# Reading a nanobody interface, side chain by side chain

A tryptophan, flanked in sequence by glycines, sits in a strand of our target, the Regulator of ribonuclease B activity domain-containing protein from Cellvibrio. The binder is a nanobody whose CDR3 loop lies along that strand. Every structure and outcome here reflects a prediction model's view of the interface, and none comes from a laboratory measurement.

Target: MEFPNDDDGGLLQMLHEHGIDLTAPMDLEFGVHCPDEATALQIETALQAAGYKAHALYDEGDLEEGEVMTAENEESWPFWAVVVFINMVPEYHEIQRIQAHLNELAGPLGGKSDGWGAVIE

Starting nanobody: QGQLVESGGGLVQPGGSLRLSCADAGSGFEDDSLAWYRQAPGKERELVARIWSDGSHKYADFVKGRFTISRDNAKSTLYLQMNSLKPEDTAMYYCARFIRSGRFSIEYWGQGTRVTVSA

Predicted structure:
Amino acid sequence: MEFPNDDDGGLLQMLHEHGIDLTAPMDLEFGVHCPDEATALQIETALQAAGYKAHALYDEGDLEEGEVMTAENEESWPFWAVVVFINMVPEYHEIQRIQAHLNELAGPLGGKSDGWGAVIE
Amino acid sequence: QGQLVESGGGLVQPGGSLRLSCADAGSGFEDDSLAWYRQAPGKERELVARIWSDGSHKYADFVKGRFTISRDNAKSTLYLQMNSLKPEDTAMYYCARFIRSGRFSIEYWGQGTRVTVSA
Repeated sequence: MEFPNDDDGGLLQMLHEHGIDLTAPMDLEFGVHCPDEATALQIETALQAAGYKAHALYDEGDLEEGEVMTAENEESWPFWAVVVFINMVPEYHEIQRIQAHLNELAGPLGGKSDGWGAVIE
Repeated sequence: QGQLVESGGGLVQPGGSLRLSCADAGSGFEDDSLAWYRQAPGKERELVARIWSDGSHKYADFVKGRFTISRDNAKSTLYLQMNSLKPEDTAMYYCARFIRSGRFSIEYWGQGTRVTVSA
């Protein structure tokens, strides 16, 4: 298979290399980053009203014990999010469309679509 | 299913040492964060150690300086050097690879390698 040379295409390439059947539905998780709890709850409601299976959560992050938040370690900070669960064929354009739609719904409320993932065991 | 292959587990006496390895045949190994988790019978899976692409790392409190996580990007291999092993370290040890997409990730898990610490 040939995948676009961007972040989403790269993730699909990695799934393919690990033997995942990309022609079959799988459980995906799409993330919406939120600045605080109140925003996450508003976005959860908005996404549920749009038909998504969405849940606000607090991710405690991955900072080391005693480590402080800096610009260099932002990806490890704790954060509020809304996670959207979708069973779907992981097709590149549909993944792009979903992220854009989440951004459209969450953006006016202060949220931002911020990636997707899955658990492979 | 996955391409993560753990090895190095076994039976060891208290105070002994083991070196766990986790090999990944997939591309992009050097860009991702990696971790060791463990699960003892009747317990939830828990983090042992995590290492990021820049070499920074984090250990669970129970490690207390006894374990060292490291990576060899040229060999696409993650290691856990386990010293001063105790009976409470008995568990199935799992390798995990996290492929980041924004603040979310694809999580890959190995099948595990068993460590038993017993007299």

Numbering runs sequentially along each chain, without an antibody scheme. Each mutant alters the binder and is compared with the working design, the best so far.

## 1. E to L at position 107

Q: Binder E107 rests against target V119 and pairs its backbone with target A118 and I120. May I ask whether leucine reduces the hold?

A: Yes, the predicted hold is greatly reduced. No reliable pose emerges, so contacts cannot tell us why. Leucine could form the same backbone bonds, which suggests the glutamate side chain itself matters.

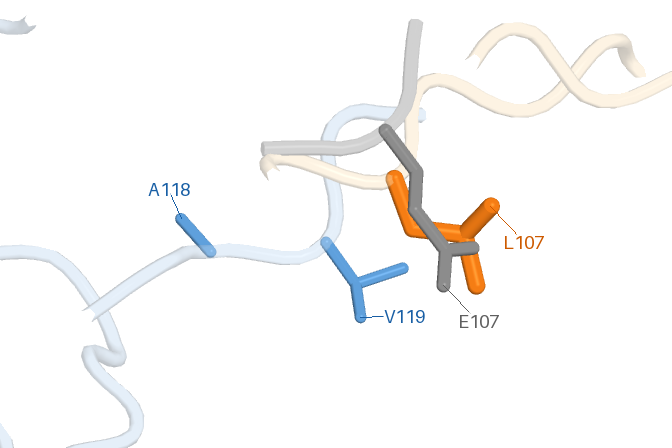
E to L at position 107, with the old side chain gray, the new one orange, and target A118 and V119 blue. Here and below, any dashes link polar atoms that lie close in one sampled model; the text goes by what most predictions agree on, which may be fewer bonds.

## 2. R to H at position 103

Q: Binder R103 lies against target H33, F79 and D114, hydrogen-bonding to the E74 and D114 backbones. Hypothetically, would histidine make binding worse or better?

A: Better, by prediction, and the change is kept. Histidine retains contact with target F79 and hydrogen-bonds to D114 through both side chain and backbone. A shorter polar residue probably fits this spot more easily.

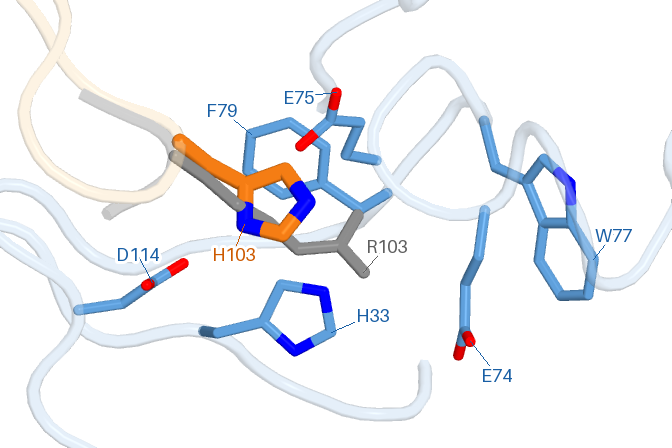
R to H at position 103, with target H33, E74, F79 and D114.

## 3. S to R at position 56

Q: Binder S56, in CDR2, only grazes target E64. Would arginine leave the nanobody binding any differently?

A: Yes, it is predicted to bind more strongly, and arginine joins the working design. It hydrogen-bonds to target S76. Its reach and positive charge plausibly suit this acidic neighborhood.

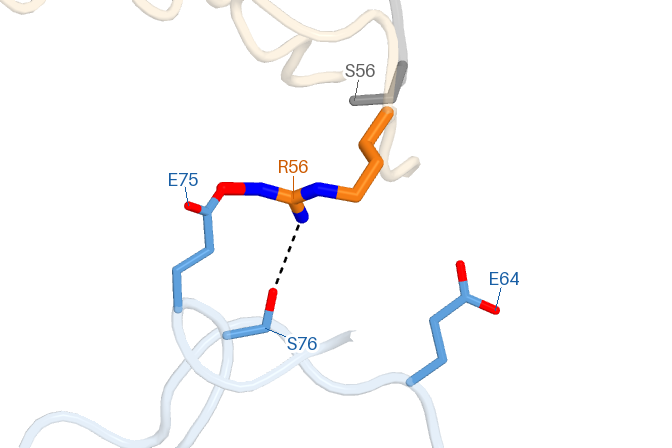
S to R at position 56, with target E64, E75 and S76.

## 4. H to D at position 103

Q: Binder H103 now touches target H33 and F79 and hydrogen-bonds to D114. Is the aspartate mutant a poorer binder?

A: No, it is modelled as about equivalent, so histidine stays. Aspartate keeps the backbone bonds to target D114 and hydrogen-bonds to H33, perhaps offsetting the cost of a negative charge beside D114.

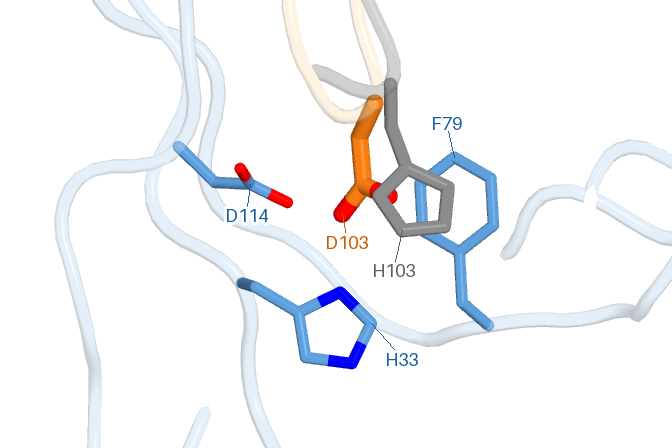
H to D at position 103, with target H33, F79 and D114.

## 5. R to K at position 97

Q: Binder R97, at the start of CDR3, just brushes target M14. Does lysine loosen the hold?

A: Yes, the computed hold is reduced. Lysine hydrogen-bonds to target H18 and binder R45 gains a salt bridge to target E121, but binder H103 loses a backbone bond to target D114. That distant loss may matter, though the contacts offer no clear explanation.

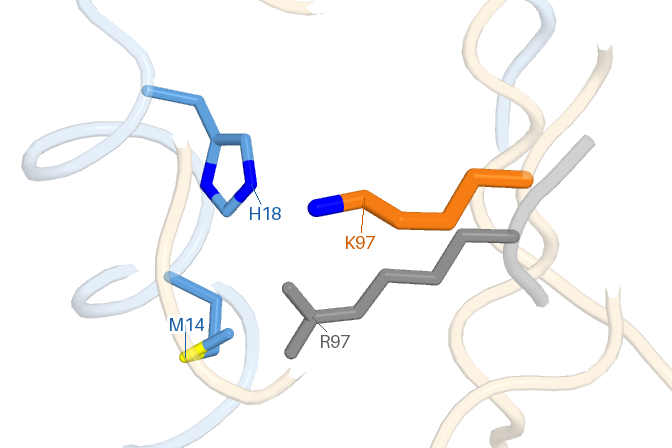
R to K at position 97, with target M14 and H18.

## 6. F to D at position 104

Q: Binder F104 sits against target G31, V83 and the strand's tryptophan, W116. Would aspartate make binding worse or better?

A: Worse, in the prediction. The pose shifts, and aspartate touches target L11 and hydrogen-bonds to W116 but approaches the like-charged D8. Binder S101 loses its bond to target W116. This largely nonpolar patch probably accommodates a charge poorly.

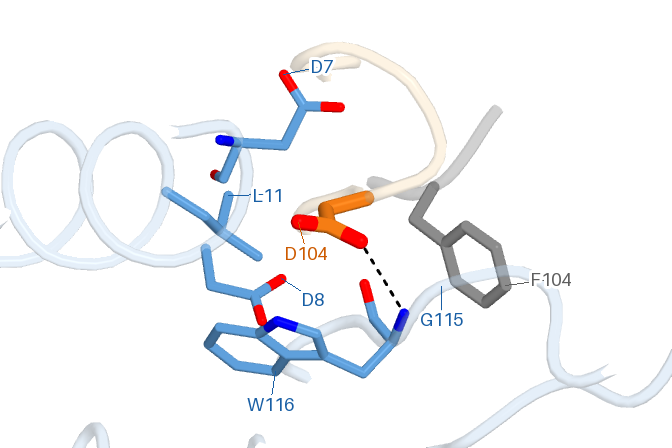
F to D at position 104, the old binder overlaid on the new pose, with target D8, L11 and W116.

## 7. G to R at position 102

Q: Binder G102 makes only glancing contact with target D114. Would the nanobody bind any differently with arginine?

A: Yes, far more weakly, as modelled. Arginine gains a salt bridge to target D114 and a hydrogen bond to target Q99, yet binder H103 loses its backbone bonds to D114. Glycine likely permits a loop shape that the new charge pair cannot make up for.

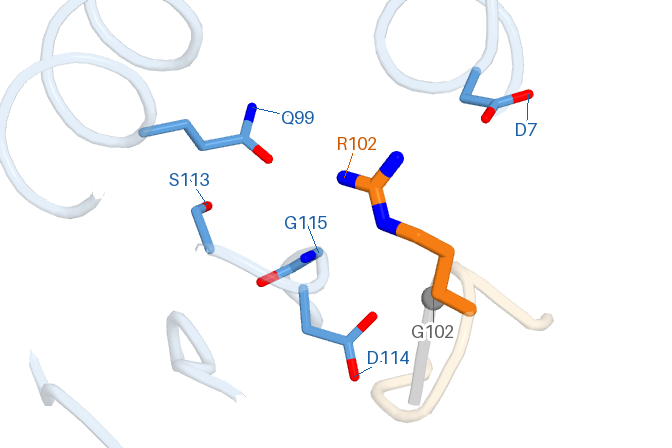
G to R at position 102, with target Q99 and D114.

## 8. S to R at position 105

Q: Binder S105 pairs backbone to backbone with target A118. Is the arginine mutant a poorer binder than the working design?

A: Yes, it is predicted to be poorer. The pairing survives, but binder R56 and K58 lose their links to target S76 and D62, respectively. Extra bulk here may disturb how CDR2 sits.

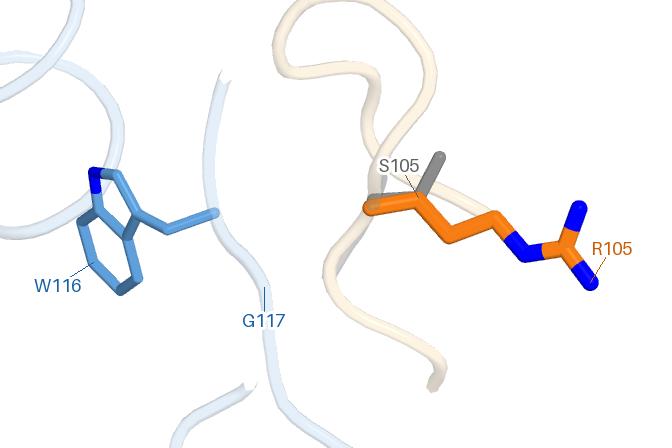
S to R at position 105, with target W116 and G117.

## 9. F to I at position 104

Q: Binder F104, we recall, contacts target G31, V83 and W116. If I may ask, does isoleucine reduce the hold?

A: No, the predicted hold becomes firmer, and we carry the change forward. Isoleucine nestles against target G31, G115 and W116, while binder I106 regains contact with target L11. A smaller side chain that is still nonpolar seems to let the loop settle.

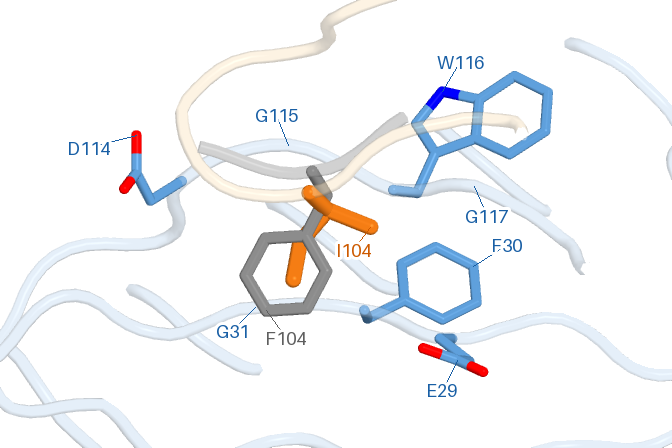
F to I at position 104, with target G31, G115 and W116.

## 10. I to Y at position 106

Q: Binder I106 tucks against target L11, L15 and G117. Suppose it becomes tyrosine: is binding worse or better?

A: Far worse, by computation. Tyrosine contacts target L15, A118 and I120, while binder S105 and E107 lose their backbone pairing with A118. The large ring probably pries the paired strands apart.

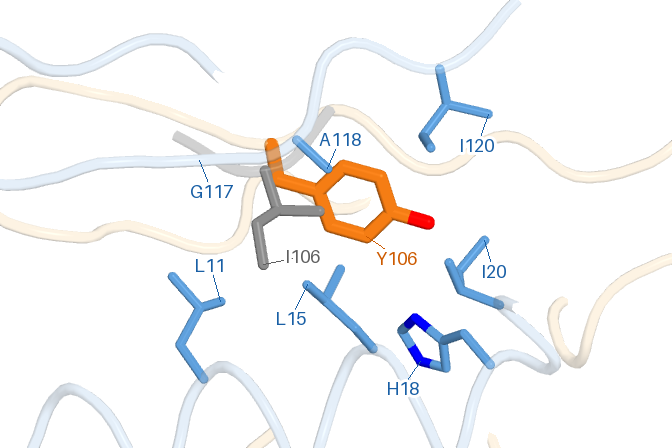
I to Y at position 106, with target L11, L15, G117, A118 and I120.

## 11. R to L at position 97

Q: Binder R97 now lightly touches target M14 and H18. Would leucine make any difference to binding?

A: No, essentially none is predicted, and arginine stays. Leucine makes no lasting target contact, and binder S27 loses a hydrogen bond to target E17. Positive charge appears dispensable here, since leucine is tolerated where lysine fares worse.

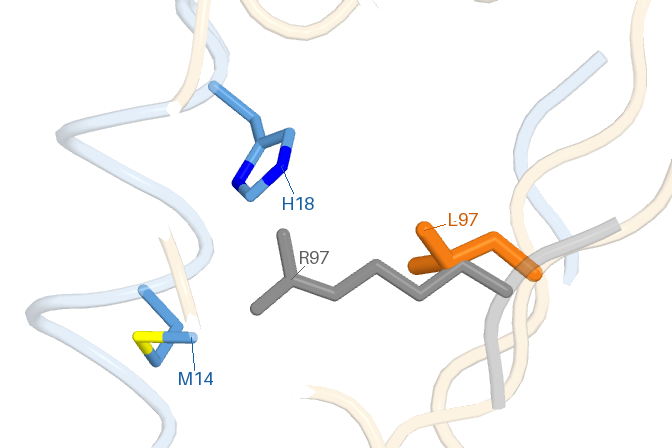
R to L at position 97, with target M14 and H18.

## 12. H to R at position 103

Q: Binder H103 meets target H33 and F79 and hydrogen-bonds to D114. Is the mutant with arginine restored a poorer binder?

A: Yes, a poorer one in the model. Arginine reaches the backbone of target W77 and still meets F79 and D114, but its hydrogen bonding to D114 shrinks to the backbone pairing. With histidine and aspartate both ahead of arginine, compactness looks useful here.

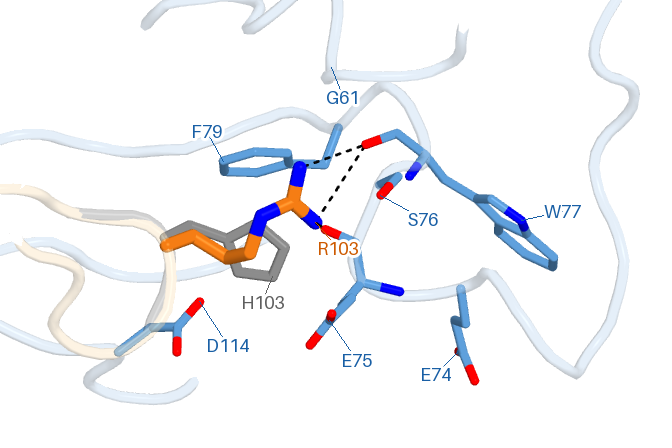
H to R at position 103, with target W77, F79 and D114.

## 13. S to G at position 101

Q: Binder S101 touches target L11 and G115 and hydrogen-bonds to the W116 backbone. Does glycine weaken the hold?

A: Yes, the expected hold is reduced. Glycine only skims those residues, and binder R56 and K58 lose their links to target S76 and D62. Serine's hydroxyl likely pins a loop that glycine leaves more flexible.

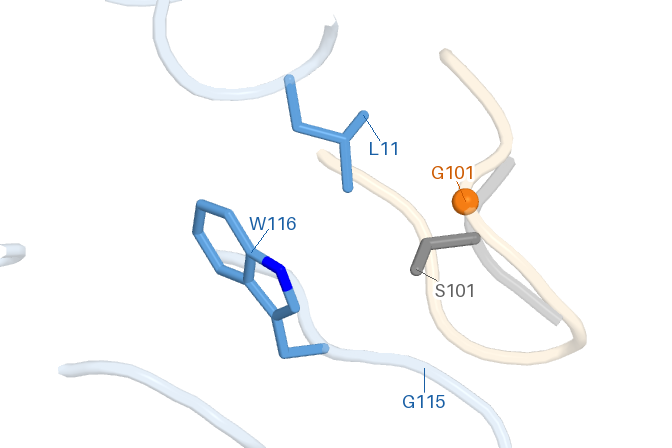
S to G at position 101, with target L11, G115 and W116.

## 14. D to S at position 54

Q: Binder D54, in CDR2, has no consistent contact with the target. Hypothetically, would serine make binding worse or better?

A: Better, as predicted, and the change is kept. Serine makes no lasting contact either, but binder R56 gains a hydrogen bond to the target D62 backbone, and binder K58 settles against target D62 and E64. Removing a negative charge may ease CDR2's approach to this acidic loop.

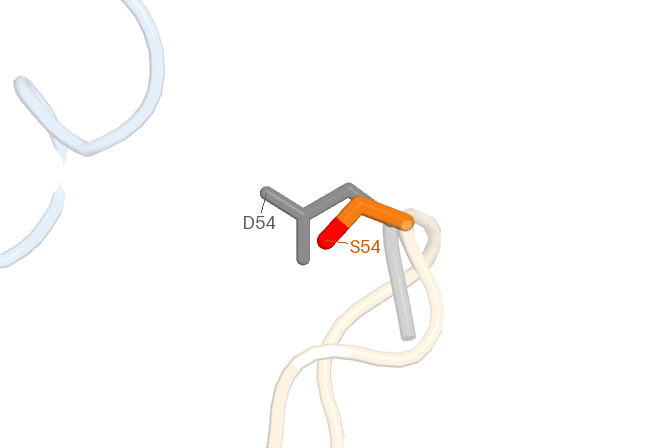
D to S at position 54, with no target residue near enough to draw.

## 15. Y to S at position 108

Q: Binder Y108 leans on target H18 and I120. Would serine leave the nanobody binding any differently?

A: Yes, more weakly, according to the prediction. Serine hydrogen-bonds to target H18, but the ring's packing is gone, as is the bond from binder D24 to H18. This surface seems to favor broad coverage.

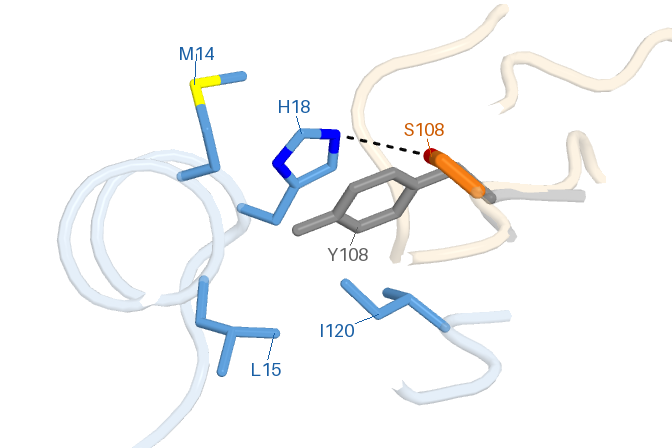
Y to S at position 108, with target H18 and I120.

## 16. R to T at position 100

Q: Binder R100 lies against target E75 and forms a salt bridge with it. Is the threonine mutant a poorer binder?

A: Yes, it is computed to be poorer. Threonine keeps no stable target contact, and binder S101 loses its bond to the target W116 backbone. The salt bridge probably steadies the loop as well as attracting the target.

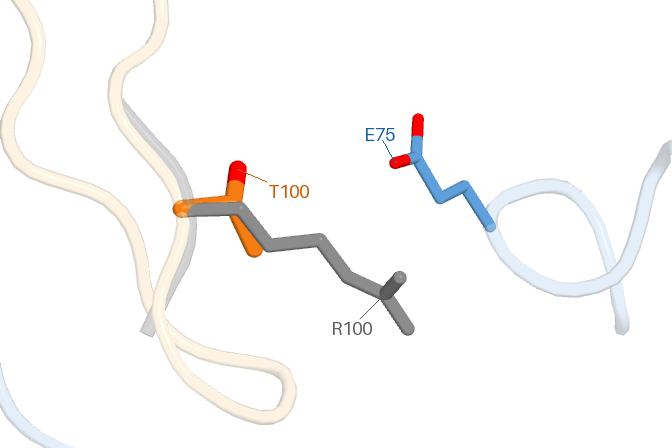
R to T at position 100, with target E75.

## The resulting design

The best design of the series carries D to S at position 54, S to R at position 56, R to H at position 103 and F to I at position 104. Its predicted binding is far better than the starting nanobody's, and its interface is modelled with confidence.

Final nanobody: QGQLVESGGGLVQPGGSLRLSCADAGSGFEDDSLAWYRQAPGKERELVARIWSSGRHKYADFVKGRFTISRDNAKSTLYLQMNSLKPEDTAMYYCARFIRSGHISIEYWGQGTRVTVSA

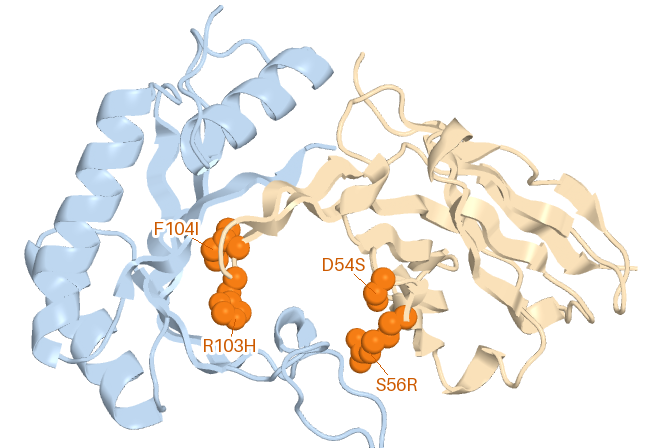
The whole final complex, target pale blue and binder pale orange, with side chains that differ from the start as orange spheres.

## What this target wants from a binder

The predictions favor a CDR3 whose backbone pairs with target D114, A118 and I120, through binder positions 103, 105 and 107 and the adjoining framework residue W109. Along this stretch of the binder, they prefer serine at 101, glycine at 102, a compact polar residue at 103, serine at 105 and glutamate at 107. For packing, they favor moderate-sized nonpolar side chains, here isoleucine, at 104 and 106, and tyrosine's ring at 108.

Facing the target's acidic D62, E67 and E75, the predictions favor positive charge, supplied by binder R50, R56, K58 and R100, with a neutral residue at 54.

They disfavor bulk at binder positions 102, 105 and 106, a negative charge at 104, leucine at 107, lysine at 97, and trimming the side chains at 100, 101 or 108. A new hydrogen bond or salt bridge appears to be a poor trade when it costs the backbone pairing.